# Designing a nanobody against heme oxygenase

The target is heme oxygenase from Pedobacter: MLQEKLKASTALLHDELENLMFVKSIMQRTLNVPQYRQILLTNYLAHLYYEEQIHQSISKQLAEALNIDKRKKTDALIADLRDVNLSVANLAKKFPVAEVSIPSESFALGAMYVLEGATLGGSVIVKQLLLNPNFPRDYSFNYYNVYAKDLMKNWQQFVAVLNTLPDEEHEQAIDGANFMFSAIAQLAKQIKDLEVEKSKDN

The starting nanobody, numbered sequentially along its chain: QVQLVETGGGLVQPGGSLKLSCAASGSIFRFAFMGWYRQAPGKQRELVATMYANDSTYSEDSVKGRFTISRDNAKNTVYLQMNSLKPEDTAVYYCNAMDAFSGHDQYWGQGTQVTVSS

A model of the two together, with the target as the first chain:
Amino acid sequence: MLQEKLKASTALLHDELENLMFVKSIMQRTLNVPQYRQILLTNYLAHLYYEEQIHQSISKQLAEALNIDKRKKTDALIADLRDVNLSVANLAKKFPVAEVSIPSESFALGAMYVLEGATLGGSVIVKQLLLNPNFPRDYSFNYYNVYAKDLMKNWQQFVAVLNTLPDEEHEQAIDGANFMFSAIAQLAKQIKDLEVEKSKDN
Amino acid sequence: QVQLVETGGGLVQPGGSLKLSCAASGSIFRFAFMGWYRQAPGKQRELVATMYANDSTYSEDSVKGRFTISRDNAKNTVYLQMNSLKPEDTAVYYCNAMDAFSGHDQYWGQGTQVTVSS
Repeated sequence: MLQEKLKASTALLHDELENLMFVKSIMQRTLNVPQYRQILLTNYLAHLYYEEQIHQSISKQLAEALNIDKRKKTDALIADLRDVNLSVANLAKKFPVAEVSIPSESFALGAMYVLEGATLGGSVIVKQLLLNPNFPRDYSFNYYNVYAKDLMKNWQQFVAVLNTLPDEEHEQAIDGANFMFSAIAQLAKQIKDLEVEKSKDN
Repeated sequence: QVQLVETGGGLVQPGGSLKLSCAASGSIFRFAFMGWYRQAPGKQRELVATMYANDSTYSEDSVKGRFTISRDNAKNTVYLQMNSLKPEDTAVYYCNAMDAFSGHDQYWGQGTQVTVSS
């Protein structure tokens, strides 16, 4: 099944991204606000640069099967950025959007596997952040709860669509997943090198 | 490797109750969700109820108000309290868990039979 092929072919990149996104610090409840700000900005830019183009590259039939209009996560990320004093207007100046080319629907679905798979950690992450003494009690965590109680249902709908792809499309989907993990990892590295926490209200 | 073991199935009359248990061999805090599926003879496996790490729950409409999912973190165990059982609830019930981080690994129990008949 394609979902299992995607999991197998991206395992090393997935592990690398978990390290870059401070998952160990989240689980140990030692994450600090500057690190959280880096995680949020990385996720925001990944979705800003790629999510809409990925969604637009899905056929109408599959978009309806996925309920794709309910899978837009950018607004949740924008809301969470306010908790850490990052403004969308200032970020647009530092990180201008460039057009990206999505070469096929199967590539788009493979990239979407990465963005949708990232939501599976949200409830665990929120629990750990709420128990972490470094964090204010009033942070919203909208992105990590973007699907709320529909998380499992949305994931299963997506996997069902992935598994409808014929074998000749599997290589394109694998390429899409590898691309998306690599793109997020590059963003995480770039943001780590920047002094983003010093740019509150540019 | 995580193992899931279901217990509590059996034969019960319509209107009766059963409580299913799913014990995990390790900590359940790592799971994005942990819950129950069922499969009737000749049918596809269907979601029944799930519990997320943040304690929120989901139940299918066909069981809402009759089935309640809960957990005991100290025992690494999730429960399905099944009340007002109907013949259409007859199925093999499977425990399922999804790892939050490790490449979307899923774990399944071997299943426990629930039979509702007079």

All structures and binding effects described here come from computation rather than measurement.

## 1. F29L/F33L

In the binder's CDR1, Phe29 rests against the target's Lys127, and Phe33 against Met152. What happens if both become leucine?

Predicted binding diminishes sharply, and the starting design remains the running best. The mutant cannot be placed reliably on the target. Leucine is hydrophobic but lacks a ring's broad face, which may matter at either position or both.

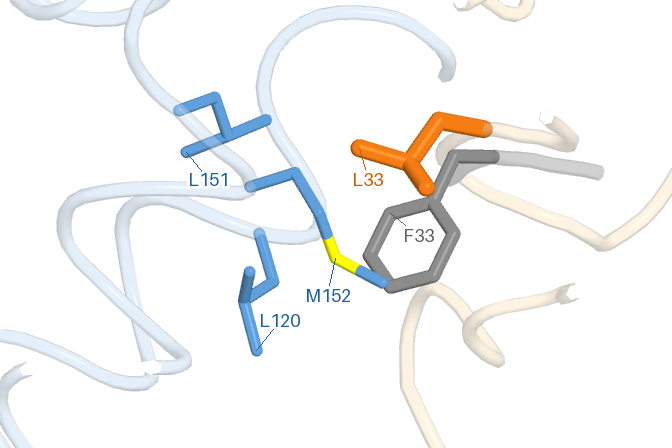
F33L beside the target's Leu120, Leu151 and Met152, with the old side chain gray, the new one orange and target residues blue. Throughout, dashed lines are the polar contacts of just the one model drawn; the text counts only contacts that most of the models share.

## 2. Y52N/Y58W

Tyr52 in CDR2 lies against the target's Lys149, Leu151 and Met152 and hydrogen-bonds to that stretch of backbone. Tyr58 hydrogen-bonds to Lys153. How do asparagine and tryptophan compare?

Predicted binding is essentially unchanged, and neither replacement is kept. Asn52 meets the target's Ser123 instead, Trp58 finds no lasting partner, and the binder's Phe33 gains contact with Leu151. The contacts do not explain why losing those hydrogen bonds costs so little.

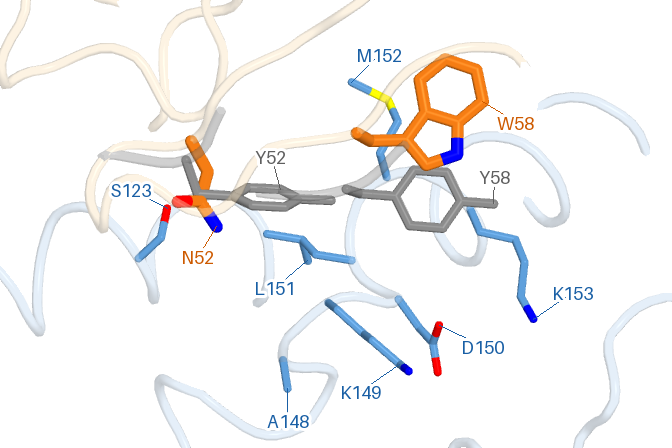
Y52N/Y58W with the target's Ser123 and the stretch from Ala148 to Lys153.

## 3. G103A

Gly103 in CDR3 only grazes the target's Lys7, His14 and Tyr113. What does adding a methyl group do?

It leaves predicted binding about the same, so the starting design stays. Ala103 now leans on Lys7, but the binder's Ala32 loses a backbone hydrogen bond to the target's Ser123. Small gains and losses may cancel.

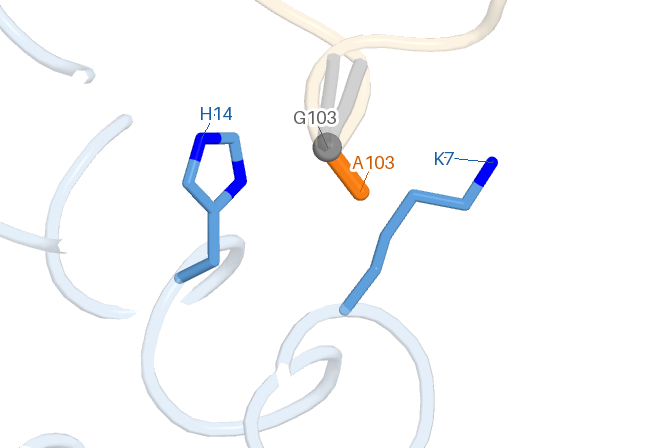
G103A near the target's Lys7 and His14.

## 4. A100P/H104W

Within CDR3, Ala100 touches the target's Val124, while His104 sits against Gly117, Leu120 and Trp155. How does the loop fare with proline and tryptophan?

This pair is predicted to boost binding and becomes the running best. Trp104 retains the histidine's partners, reaches His14, Tyr113, Val114 and Phe181, and hydrogen-bonds to the backbone of Gly117. Pro100 settles against Leu120. The larger ring probably fills a mostly hydrophobic hollow, and proline may stiffen the loop, though their contributions cannot be separated.

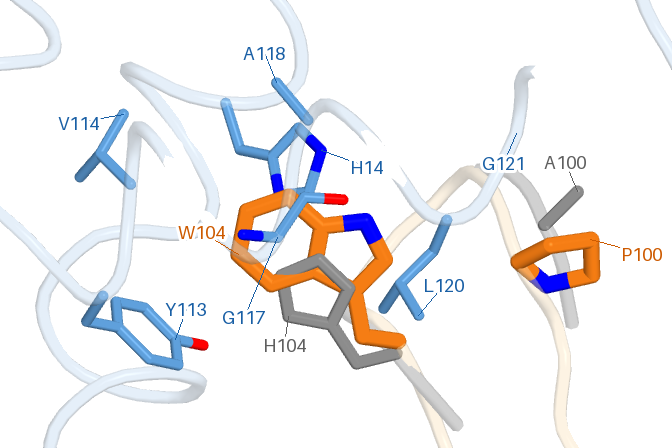
A100P/H104W among target residues including His14, Tyr113, Val114, Gly117 and Leu120.

## 5. F31V/Y58L

In the running best, Phe31 of CDR1 covers the target's Met27 and Val124, and Tyr58 lies along Lys153. What follows when both rings become branched aliphatic side chains?

The mutant is predicted to diminish binding and is set aside. Val31 loses Met27 and scarcely reaches Val124, while Leu58 contacts Lys149 in place of Lys153. Shorter reach at either site could account for the decline.

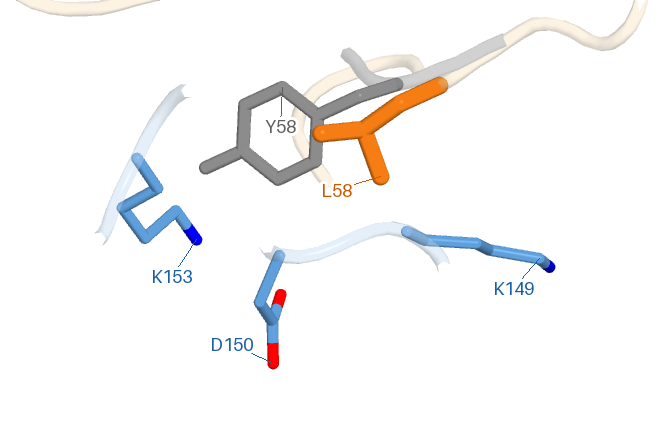
Y58L near the target's Lys149, Asp150 and Lys153.

## 6. Y52E/Y58P

The binder's Tyr52 still holds the target's Lys149, Leu151 and Met152, with Tyr58 against Lys153. With these lysines nearby, what do glutamate and proline offer?

Predicted binding diminishes, and both tyrosines stay. Glu52 makes only glancing contacts, with no salt bridge, and Pro58 just brushes Lys149. A carboxylate gives up favorable contact with water as it enters an interface, and here it seems to get little in return. Proline may add a cost of its own.

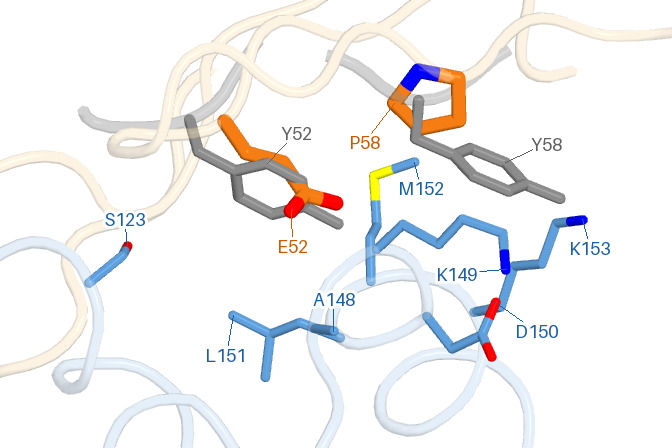
Y52E/Y58P beside the target's Ser123 and residues Ala148 through Lys153.

## 7. S102R/D105S

Ser102 in CDR3 lightly touches the target's His14 and Glu18, and Asp105 forms a salt bridge with Lys7. What comes of adding a positive charge and removing a negative one?

Together the replacements are predicted to boost binding, and both join the running best. Arg102 forms a salt bridge with the target's Asp15, while Ser105 holds Lys7 through a hydrogen bond. A more positive loop plausibly suits the acidic patch formed by Asp15 and Glu18.

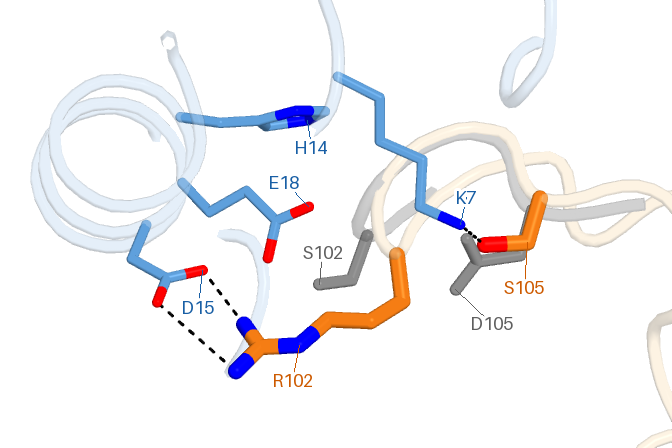
S102R/D105S with the target's Lys7, His14, Asp15 and Glu18.

## 8. A32G/T57I

Ala32 in CDR1 now has no persistent target contact, and Thr57 in CDR2 merely skims Lys149. What effect do glycine and isoleucine have in such peripheral spots?

They boost predicted binding, giving a new running best. Neither gains a partner, although the binder's Ala53 picks up the target's Val124 as Phe31 lets go of it. These contacts offer no clear explanation; a change in loop shape is one possibility.

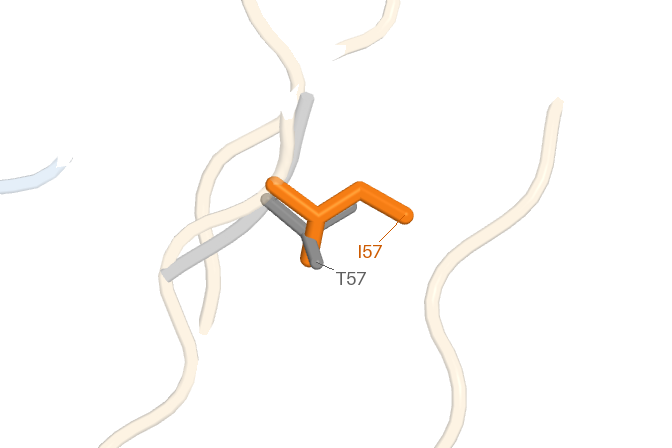
T57I, with no target residue close enough to be drawn.

## 9. S56P/F101L

Ser56 in CDR2 grazes the target's Lys149. Phe101 in CDR3 nestles among Met27, Gly121, Val124 and Ile125, and its backbone hydrogen-bonds to His14. How are proline and leucine received?

A steep drop in binding is predicted, so the running best stands. Leu101 keeps the hydrogen bond but loses Val124 and Ile125. Pro56 has no stable contact, and the neighboring Tyr52 releases Lys149. An underfilled hydrophobic patch, a distorted CDR2 or both could be responsible.

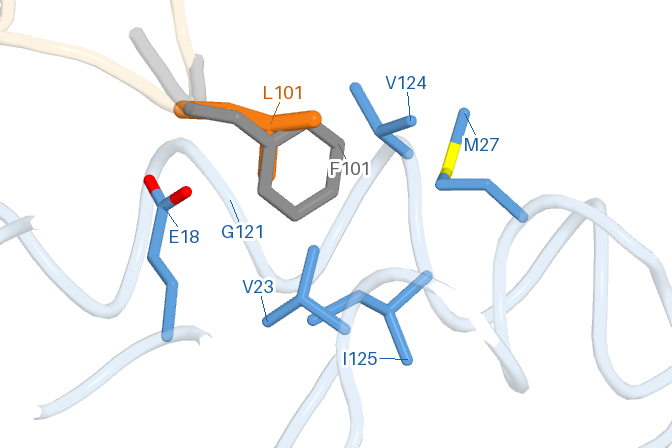
F101L amid the target's Glu18, Val23, Met27, Gly121, Val124 and Ile125.

## 10. I57V/Q106R

Ile57 sits at the fringe of the target's Lys149, and Gln106 in CDR3 hydrogen-bonds to Gln156. What if the first is trimmed and the second gains a charge?

The pair is predicted to diminish binding greatly and is dropped. Val57 still skims Lys149 and Arg106 still bonds to Gln156, but the framework residue Tyr37 loses its own hydrogen bond to Gln156. Arginine may disturb that polar arrangement, though so small a contact change hardly explains so large an effect.

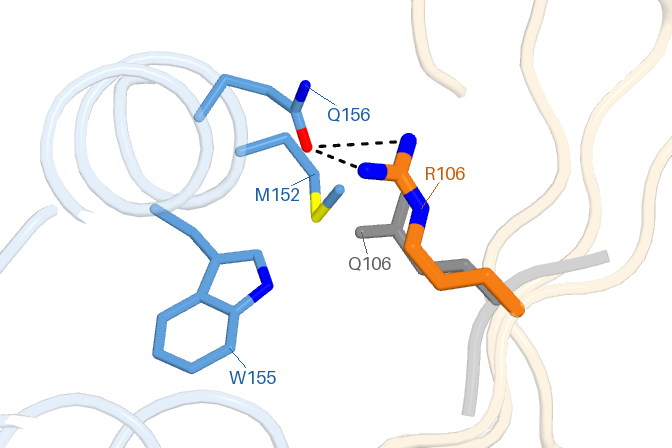
Q106R beside the target's Met152, Trp155 and Gln156.

## 11. Y58I

The binder's Tyr58 now spans the target's Lys149 and Lys153. How does isoleucine perform as a lone replacement?

Predicted binding diminishes markedly, and tyrosine is retained. Ile58 reaches only Lys149, and the framework's Leu47 also loses Lys153. An aromatic face suits lysine's long hydrocarbon chain and charged tip. A preference for a ring would fit the earlier pairs too: those with leucine or proline here declined, while the one with tryptophan held level.

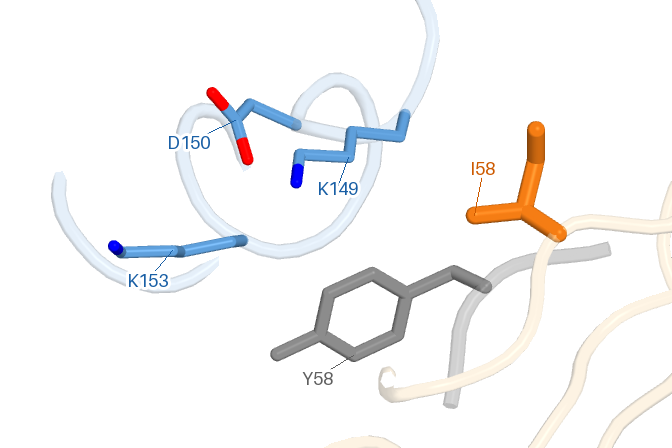
Y58I facing the target's Lys149, Asp150 and Lys153.

## 12. S56L

The binder's Ser56 makes only faint contact with the target's Lys149. What does a larger, nonpolar side chain do here?

Leucine alone is predicted to boost binding, and the mutant takes over as the running best. Leu56 lies against Ala148 and Lys149, while the backbone hydrogen bond from the binder's Ala53 moves from Lys127 to Ser123. Leucine probably covers nonpolar surface that serine could not reach, without the backbone constraint that proline imposes.

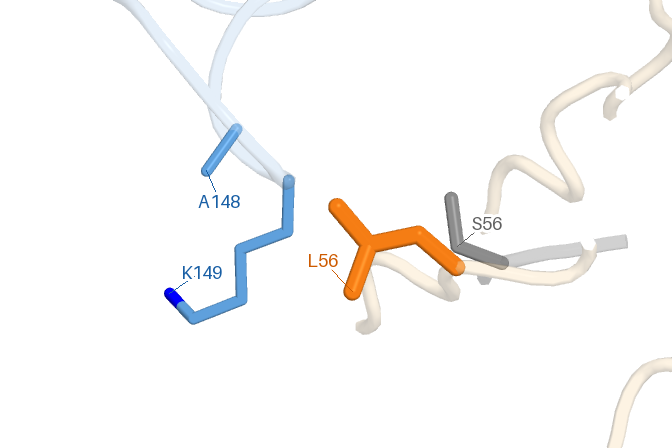
S56L next to the target's Ala148 and Lys149.

## 13. Y52D

Tyr52 in the binder now both contacts the target's Lys149, Leu151 and Met152 and hydrogen-bonds to their backbone. What happens with aspartate in its place?

Binding is predicted to diminish severely, so the replacement is discarded. Asp52 gives up those interactions and touches Ser123 instead. The similarly sized Asn52 did much the same without a net penalty, albeit alongside Y58W in an earlier design. Charge may therefore matter more than lost bulk, consistent with the glutamate mutant.

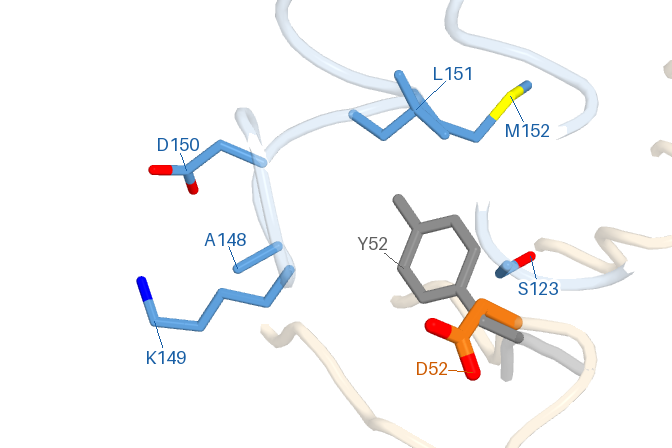
Y52D with the target's Ser123 and the segment from Ala148 to Met152.

## 14. F33W/N54F

Phe33 in CDR1 rests on the target's Met152, and Asn54 in CDR2 on Ser123. How does the interface respond to more aromatic bulk at both sites?

The prediction is for greatly diminished binding, and the running best is unchanged. Trp33 contacts Leu120, Leu151, Met152 and Trp155, but Phe54 hardly meets Ser123. The binder's Phe31 loses Met27, and Tyr52 loses its hydrogen bond to Leu151. Tryptophan may crowd its neighbors, or phenylalanine may suit the polar serine poorly. Either way, extra contacts at one residue need not improve the whole.

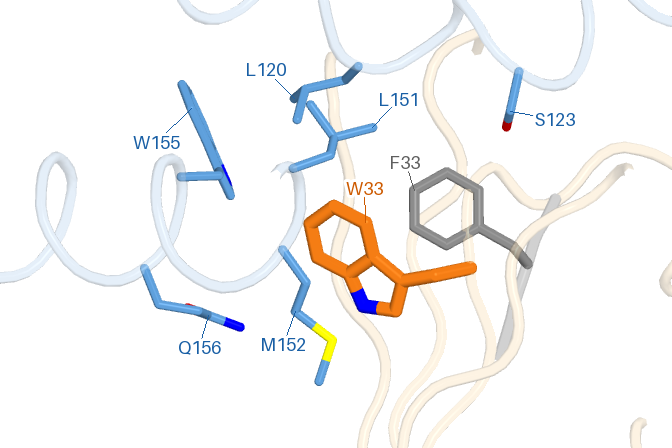
F33W among target residues including Leu120, Leu151, Met152 and Trp155.

## 15. Y52R/I57N

The binder's Tyr52 remains bound along the target's Lys149, Leu151 and Met152, with Ile57 just brushing Lys149. What do arginine and asparagine bring?

They sharply diminish predicted binding and are not adopted. No dependable bound arrangement emerges. Arginine could be repelled by Lys149, or position 52 may tolerate charge of either sign poorly, but Asn57 may share the responsibility.

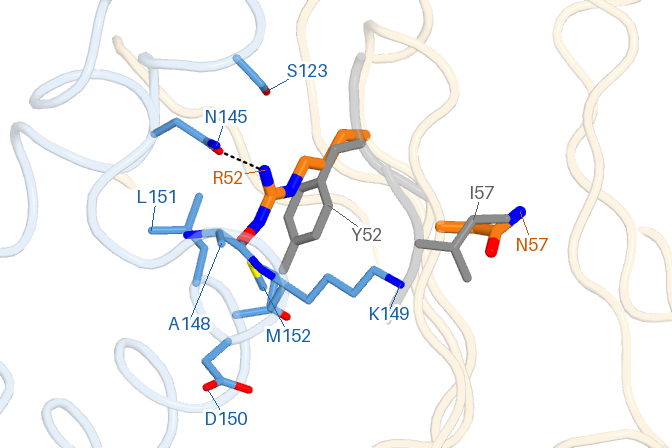
Y52R/I57N near target residues including Ser123, Asn145, Lys149 and Met152.

## What the predictions favor

The best design overall is mutant 12, which carries A32G/S56L/T57I/A100P/S102R/H104W/D105S. Its interface is modelled with confidence, and its predicted binding is far better than that of the start.

Its sequence is: QVQLVETGGGLVQPGGSLKLSCAASGSIFRFGFMGWYRQAPGKQRELVATMYANDLIYSEDSVKGRFTISRDNAKNTVYLQMNSLKPEDTAVYYCNAMDPFRGWSQYWGQGTQVTVSS

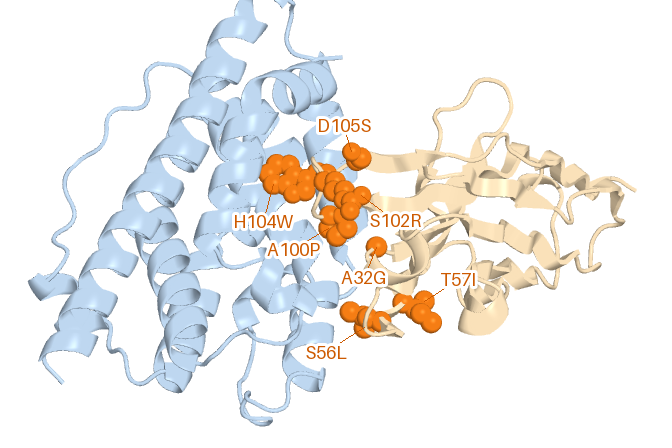
The final complex, with the target pale blue, the binder pale orange and side chains that differ from the start as orange spheres.

On the target's helices, the predictions favor large aromatic side chains from CDR3. Trp104 occupies the hollow around Tyr113, Gly117, Leu120 and Trp155, while Phe101 covers Val23, Met27, Val124 and Ile125, with Pro100 alongside. Arg102 and Ser105 are favored as a pair, although the final model shows Ser105's bond to Lys7 without Arg102's salt bridge.

Along the target's Ala148 to Lys153, they favor tyrosine at binder position 52 for packing and backbone hydrogen bonds, an aromatic ring at 58 and nonpolar leucine at 56. The binder's Phe31 and Phe33 cover Met27 and Met152, and Tyr37 and Gln106 supply hydrogen bonds to Gln156. Gly32 and Ile57 help together, for unclear reasons.

The clearest things to avoid are a charge at 52 and an aliphatic side chain at 58. Shrinking the rings at 31 or 101, resizing Phe33, or introducing Phe54, Pro56 or Arg106 also looks unfavorable, though each was tried only alongside another replacement.